Side-chain swaps in an antibody Fv against a helix-hairpin-helix protein

The target was a helix-hairpin-helix domain-containing protein from Oceanospirillum sediminis.

Target sequence: MWLILSCLLLSSGGALAETGPDQPKTEETQQSVATQTISINSATVNQLTLLKGIGIKKAERIVQYRTEHGPFKTLEAVTAVKGISLRIINQNREELTL

Starting Fv, with residues numbered sequentially along each chain: VH: QVQLQESGPGLVKPSETLSLTCAVSGYSISSMYYLGWIRQPPGKGLEWIGSIFSSGSTYYNPSLKSRVTISVDTSKNQFSLKLSSVTAADTAVYYCAGMNEERLYKYNWGQGTLVTVSS VL: QSVLTQPPSVSAAPGQKVTISCSGSSSNIGIFDVSWYQQLPGTAPKRLIYDDEPADSGIPDRFSGSKSGTSATLGITGLQTGDEADYYCGTLDSSQNRVFGGGTKLEIK

The two are predicted to dock like this:
Amino acid sequence: MWLILSCLLLSSGGALAETGPDQPKTEETQQSVATQTISINSATVNQLTLLKGIGIKKAERIVQYRTEHGPFKTLEAVTAVKGISLRIINQNREELTL
Amino acid sequence: QVQLQESGPGLVKPSETLSLTCAVSGYSISSMYYLGWIRQPPGKGLEWIGSIFSSGSTYYNPSLKSRVTISVDTSKNQFSLKLSSVTAADTAVYYCAGMNEERLYKYNWGQGTLVTVSS
Amino acid sequence: QSVLTQPPSVSAAPGQKVTISCSGSSSNIGIFDVSWYQQLPGTAPKRLIYDDEPADSGIPDRFSGSKSGTSATLGITGLQTGDEADYYCGTLDSSQNRVFGGGTKLEIK
């Protein structure tokens, strides 16, 4: 699906950045899911820093890990990255996808 | 225990295509996290050639990108390297490498195979 | 020339300590963690250290890694004759390509 090395260099996941909440409640739900979902396997460093508990250094380590070790097969596998705890992953579960 | 082993011709003529295969045993290649090729010219350091994931997606060293193809054959549990239009500068020991463990930073390396490009 | 700069060789006696340096830039070591690889004579390289941690459960604790700014250091204490090898540092550049140092030959005298 996503390529670790090329995805890390060329990939862009969905941005967590809000596209603007100018839609009805139903569209806000769809819009929030679509605009706030960040792919752990393709997101850029900048996109990853939008996650709670993930600053620049942790984002760089996520990118480095998937570049060197391949895509994560589960969100829990991201805890293999130095400084990433299961707590950090759980805080962001609604915003994260593979 | 996962093992990787390179195979292919040890001698390739200039302008031809270098073709190597890495056989993976003891583990399914479709379950590995990283598959890649690295080379080492005699008496020199390591150079990353490229990588491939189980999804089929490939990434190449920009200096080699126009000449390199890496592919996987899951039915044979193998992956391969093709490097076209070789010159004497491509003479090196070629290593395949891969990772099969999620929680360690360990790479599994093949033994390496010397490929000589000679006219 | 290698993207990362290492001394060509270092030497020390058995039981002593040695350090091997790896110099890079803000576009590689300044961003990404450094790994250290050991290549024993006639063998494939083996990753010893990722950043400041052993890369595998069998790596002796006398091997250590550290990084400051754009430079990284491999430390080896209690040198043994079996440590005689080539040592490489490696990391990513800002385009996420893998880059390596030129290697350092450790001689045990």

All the structures and binding outcomes described here were computed, and none was measured.

1. The first design combined heavy-chain S51Y in CDR-H2 with light-chain D52P in CDR-L2. S51 had no steady contact with the target, while D52 formed a salt bridge with the target's K82. The pair ranked lower than the starting Fv, which remained the working design. No reliable bound structure emerged. Proline cannot form a salt bridge and constrains the backbone, and tyrosine needs much more room than serine, so either swap could have been responsible.

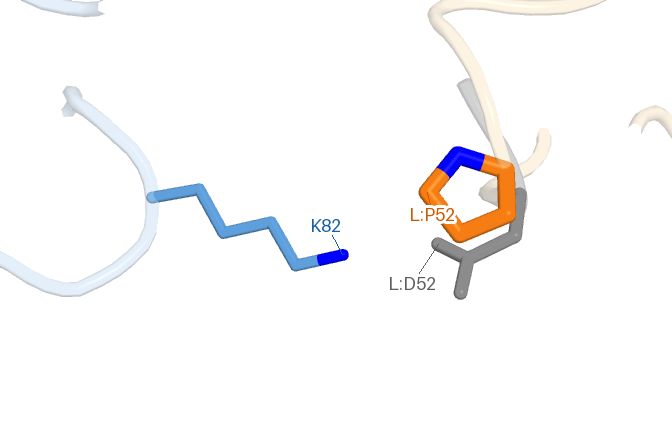
Light-chain D52P beside target K82, with the old side chain in gray, the new one in orange and target residues in blue. In every panel, a dashed line is a polar contact in that particular model; a bond that most other predictions lack is treated as absent in the text.

2. Heavy-chain F53L changed a CDR-H2 ring that lay against G70 and P71 in a target loop. Computed binding went down, and the swap was dropped. The model could not place this variant with confidence. Glycine and proline offer a surface that suits a flat aromatic ring, and branched leucine probably covered it less well despite being hydrophobic too.

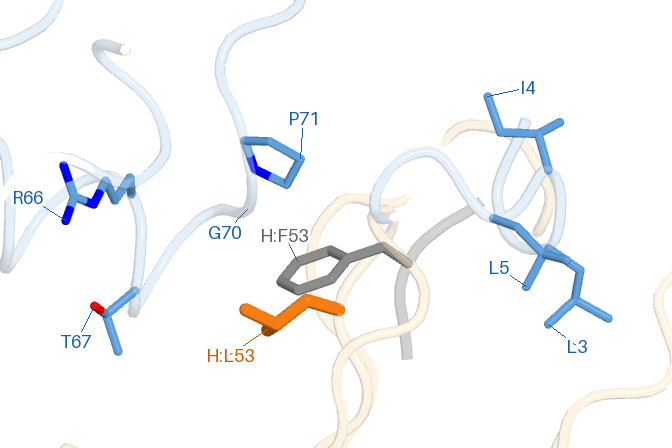
Heavy-chain F53L with target R66, T67, G70 and P71.

3. Heavy-chain S55I put a larger, hydrophobic side chain at a CDR-H2 position with no lasting target contact. Predicted binding was essentially unchanged, so the working design kept serine. Isoleucine found no steady partner either, which suggests it had little surface to bury. A salt bridge appeared elsewhere, between light-chain E53 and target K82, without an evident benefit.

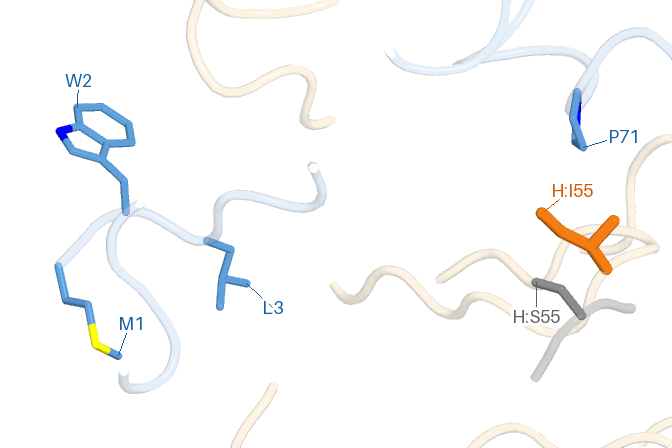
Heavy-chain S55I with target M1, W2, L3 and P71.

4. Heavy-chain Y34K replaced a CDR-H1 tyrosine that rested on the target's H69. The variant was a poorer predicted binder and was set aside. Its position on the target was uncertain, leaving no new contacts to read. A flexible, charged lysine was probably a poor substitute for a ring against the histidine.

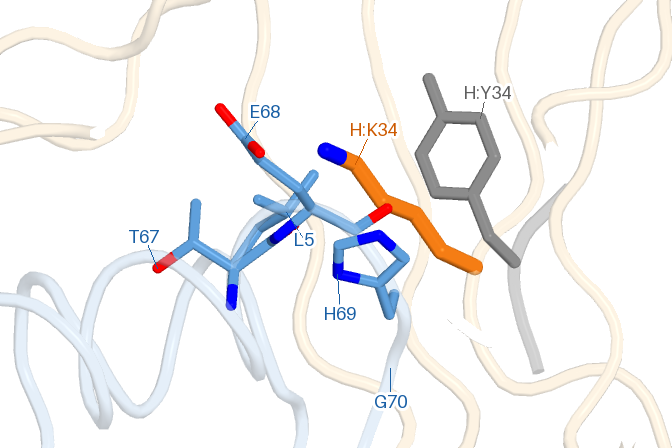
Heavy-chain Y34K, laid onto the earlier design's pose, with target E68, H69 and G70.

5. Heavy-chain Y34F removed only the hydroxyl from that same tyrosine on H69. This design ranked about level with the working design, which kept Y34. Phenylalanine still packed against H69. Read alongside design 4, this suggests that the ring did the useful work and the hydroxyl added little.

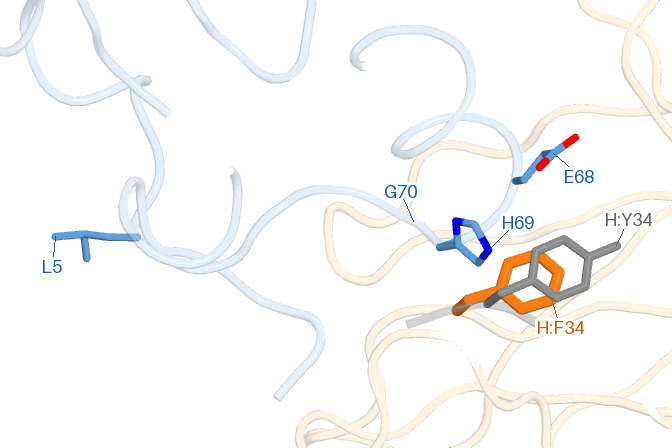
Heavy-chain Y34F with target E68, H69 and G70.

6. Heavy-chain Y33K altered the neighboring CDR-H1 tyrosine, which leaned on the target's K73. Predicted binding was much stronger, and this became the working design. The new lysine packed against H69 and K73 and hydrogen-bonded to the backbone of G70 and P71, while heavy-chain Y34 gained contact with E68. Backbone carbonyls just past the end of a helix are good partners for a lysine's amino group. Reaching them probably outweighed any repulsion from K73.

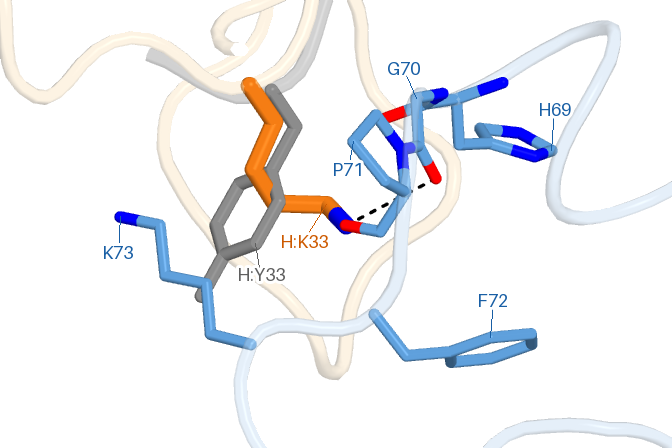
Heavy-chain Y33K with target H69, G70, P71, F72 and K73.

7. Heavy-chain F53A was paired with light-chain T91Y in CDR-L3. F53 now covered the target's T67, G70 and P71, whereas T91 only grazed Q64 and E68. The design ranked far lower and was discarded. No dependable complex was predicted. Losing the ring was a plausible cause, given design 2, but the bulky new tyrosine may also have crowded the interface.

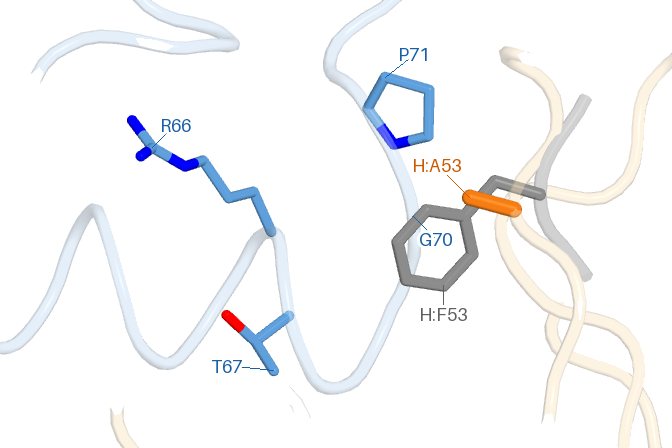
Heavy-chain F53A, laid onto the earlier design's pose, with target R66, T67, G70 and P71.

8. Heavy-chain S54K lengthened a CDR-H2 residue that just brushed the target's P71. The swap was predicted to impair binding severely and was not kept. The lysine made only glancing contact with target K73, and heavy-chain Y34 lost its packing on E68 and H69. Unlike K33, this lysine gained no hydrogen bonds to offset being near a like charge, and it may have disturbed the fit of the neighboring loop.

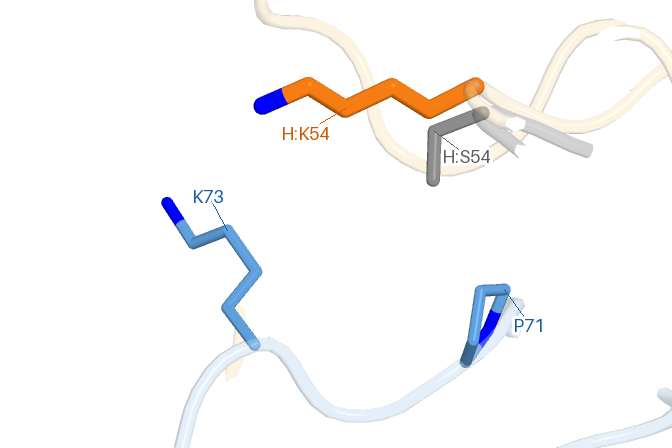
Heavy-chain S54K with target P71 and K73.

9. Light-chain F32T exchanged a CDR-L1 ring that sat against Q64 on the target helix. Computed binding fell sharply, so F32 stayed. The variant had no well-defined placement on the target. Threonine was probably too short to cover the glutamine side chain as the ring had.

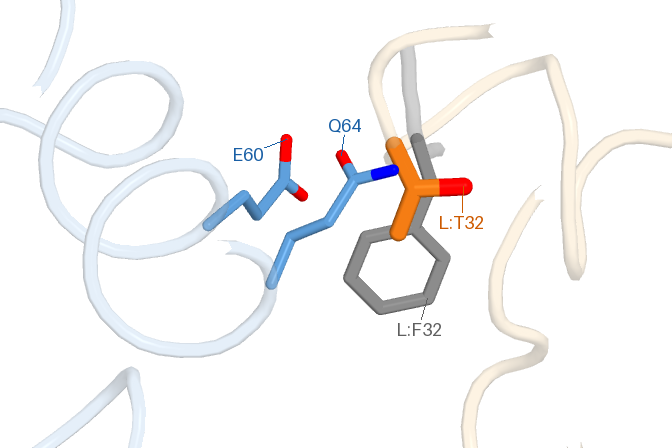
Light-chain F32T, laid onto the earlier design's pose, with target E60 and Q64.

10. Heavy-chain S54A came with heavy-chain L104E in CDR-H3. The old residues lightly touched the target's P71 and Y65, respectively. The ranking hardly moved, and neither swap was carried forward. A54 grazed target L3, and the backbone of E104 hydrogen-bonded to Y65, while the corresponding bond from heavy-chain E102 disappeared. Heavy-chain R103 also gained packing on A80, and light-chain F32 on E60. The changes looked like a rearrangement with little net effect, although opposing effects of the swaps could not be excluded.

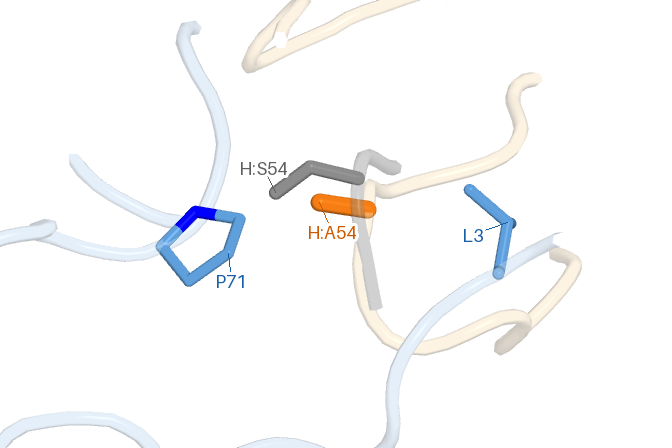
Heavy-chain S54A with target L3 and P71.

11. Heavy-chain E102M changed a CDR-H3 glutamate that packed against the target's K73 and hydrogen-bonded to Y65 through its own backbone. The result was a much poorer predicted binder and was dropped. No trustworthy pose was found. Methionine can make the same backbone bond in principle, so the likelier loss was the negative charge near K73, or the glutamate's influence on loop shape.

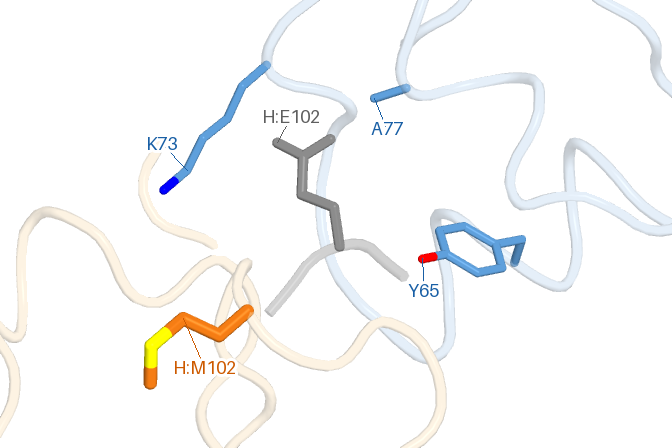
Heavy-chain E102M, laid onto the earlier design's pose, with target Y65, K73 and A77.

12. Light-chain L92R replaced a CDR-L3 leucine nestled against Q64, T67 and E68 of the target helix. Predicted binding was far weaker, and leucine was retained. The model did not settle on a bound arrangement. Arginine might seem a natural partner for E68, but this spot probably required a compact hydrophobic group and could not accommodate a long, charged one.

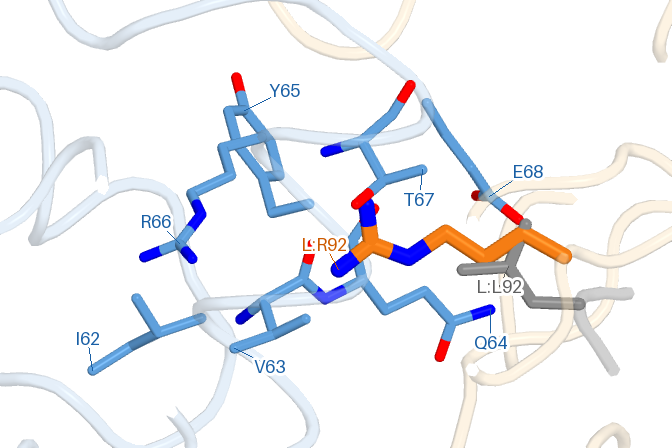
Light-chain L92R with target Q64, T67 and E68, laid onto the earlier design's pose.

13. Heavy-chain M99G removed a CDR-H3 side chain that pressed against the target's H69. It ranked well below the working design and went no further. The predicted complex was too uncertain to interpret. Glycine would be expected both to leave a gap beside the histidine and to loosen the base of the loop.

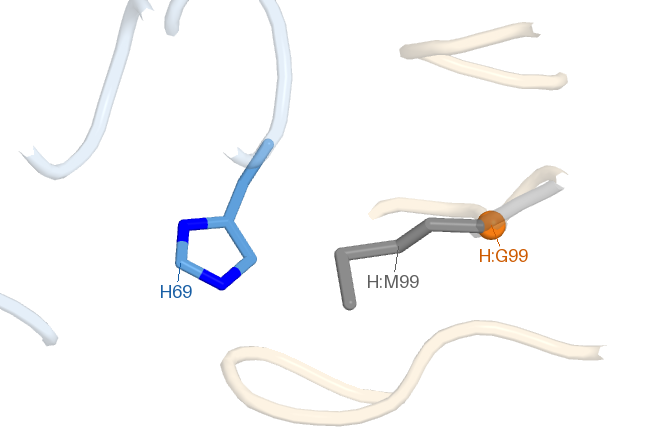
Heavy-chain M99G, laid onto the earlier design's pose, with target H69.

14. Light-chain D33Y in CDR-L1 was combined with light-chain R98Y in CDR-L3. D33 formed salt bridges with the target's K57 and R61, packed on R61 and hydrogen-bonded to Q64 through its backbone, while R98 made marginal contact with E68. Computed binding dropped steeply, and both swaps were abandoned. No convincing pose remained. Each swap traded a charge complementary to the target for a bulky ring, so crowding or lost attraction at either site could have contributed.

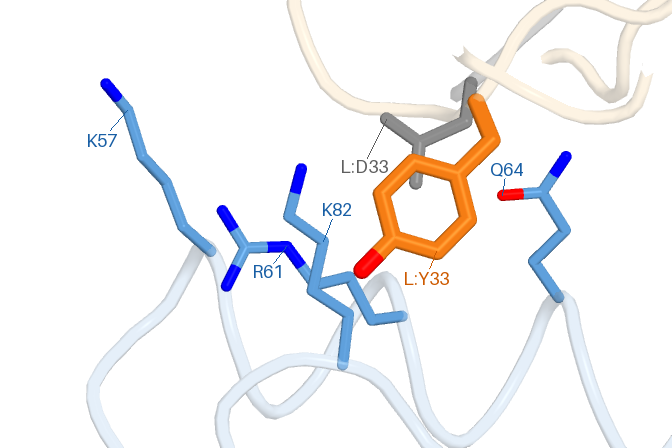
Light-chain D33Y with target K57, R61, Q64 and K82.

15. Heavy-chain R103S shortened a CDR-H3 residue that only skimmed the target's Y65 and T79. The swap was predicted to improve binding and joined Y33K in the working design. Serine itself scarcely touched Y65, but its surroundings shifted. Heavy-chain L104 took over the backbone hydrogen bond to Y65 from E102, light-chain Y50 packed on H69, and light-chain R98 hydrogen-bonded to the backbone of E68. Meanwhile, heavy-chain S31 lost its bond to K73, and heavy-chain Y105 came off H69. The benefit was probably indirect, perhaps from shedding a large positive side chain near a lysine-rich surface.

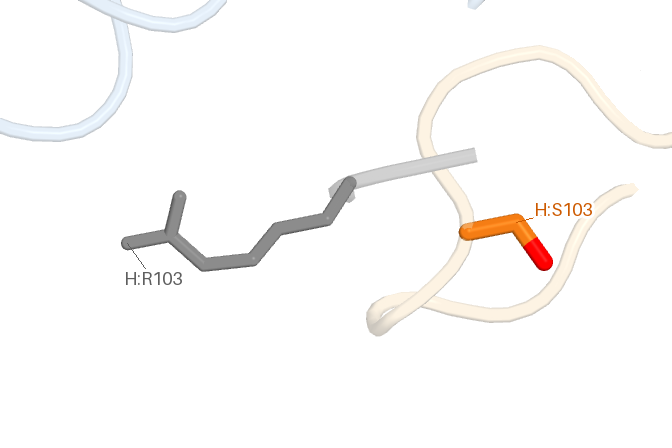
Heavy-chain R103S, with the old binder laid onto the new pose and no target residue close enough to be drawn.

16. Light-chain Q96T shortened a CDR-L3 glutamine that packed on the target's V63 and hydrogen-bonded to T67. Computed binding stayed about the same, and Q96 remained. Threonine barely reached either residue, and light-chain R98 lost its hydrogen bond to the E68 backbone. These contacts apparently contributed little, a reminder that a visible hydrogen bond need not be an important one.

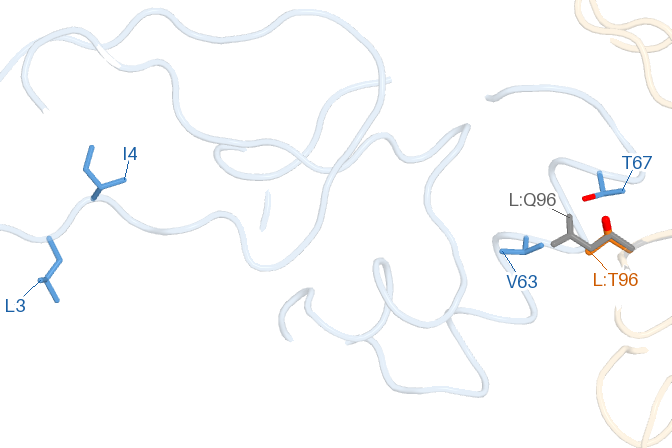
Light-chain Q96T with target V63 and T67.

17. Heavy-chain Y107T replaced a CDR-H3 tyrosine that hydrogen-bonded to the backbone of the target's E68. Predicted binding was much weaker, so the tyrosine stayed. Threonine made no steady contact, and the Fv shifted on the target. Heavy-chain F53 left T67 and gained H69, heavy-chain Y34 lost E68, and heavy-chain L104 lost its bond to Y65. The tyrosine's long reach had probably helped hold the whole interface in register.

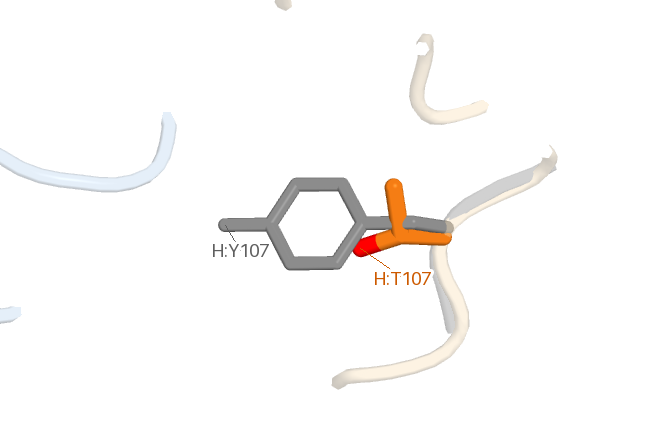
Heavy-chain Y107T, with the old binder laid onto the new pose and no target residue near enough to show.

18. Light-chain D33G was paired with light-chain Q96E. D33 had salt bridges to the target's K57 and R61 and a backbone hydrogen bond to Q64, while Q96 packed on V63 and hydrogen-bonded to T67. The pair ranked higher and entered the working design. G33 kept the backbone bond, and E96 kept the glutamine's contacts. Light-chain Y50 gained packing on Y65, and light-chain R98 formed a salt bridge with E68. The salt bridges of D33 were gone, as were those from light-chain D51 to R61 and K82 and the bond from light-chain I31 to K57. A closer fit around Y65 and E68 may have outweighed these losses, but neither swap could be credited alone.

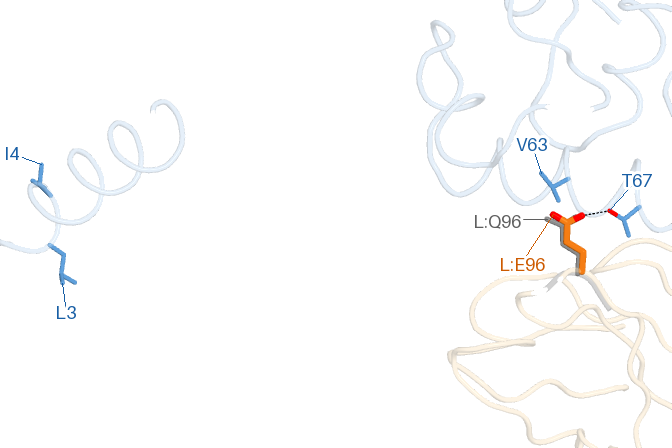
Light-chain Q96E with target V63 and T67.

Design 18 was the best overall, carrying heavy-chain Y33K and R103S and light-chain D33G and Q96E. It was a far better predicted binder than the starting Fv, and its interface was modelled with confidence.

Final sequence: VH: QVQLQESGPGLVKPSETLSLTCAVSGYSISSMKYLGWIRQPPGKGLEWIGSIFSSGSTYYNPSLKSRVTISVDTSKNQFSLKLSSVTAADTAVYYCAGMNEESLYKYNWGQGTLVTVSS VL: QSVLTQPPSVSAAPGQKVTISCSGSSSNIGIFGVSWYQQLPGTAPKRLIYDDEPADSGIPDRFSGSKSGTSATLGITGLQTGDEADYYCGTLDSSENRVFGGGTKLEIK

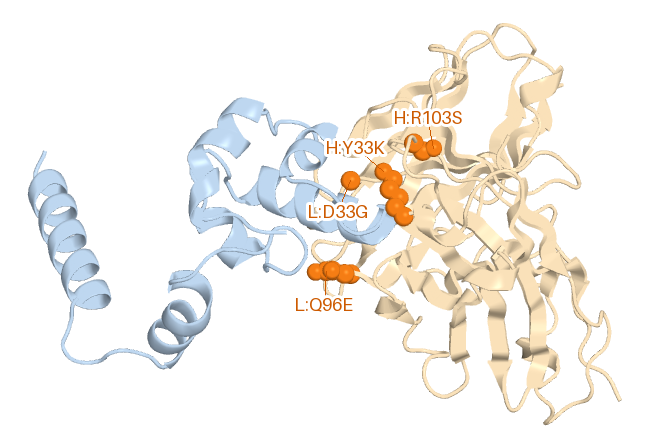
The whole final complex, with the target in pale blue, the binder in pale orange and the side chains that differ from the start as orange spheres.

The predictions favored a binder that closely covered the target helix from Q64 to H69 and the loop just beyond it. Aromatic rings suited heavy-chain 34 against H69, heavy-chain 53 against G70 and P71, and light-chain 32 against Q64. Hydrophobic packing from heavy-chain M99 and light-chain L92 was also favored, as was heavy-chain Y107 reaching the E68 backbone. Lysine at heavy-chain 33 gave the largest predicted gain, apparently by bonding to the loop backbone, although those contacts were not evident in the final model. Glutamate was preferred to methionine at heavy-chain 102, and serine to arginine at 103.

In the final model, light-chain R47 and R98 paired with target E68, heavy-chain E101 with K73, and light-chain D52 with K82, though none of these salt bridges was tested alone. Those to K57 and R61 were dispensable when light-chain G33 and E96 came together, and heavy-chain 55 and light-chain 96 tolerated change. The predictions argued against removing the interface rings, emptying the space beside H69, or placing long positive side chains at heavy-chain 34, heavy-chain 54 or light-chain 92.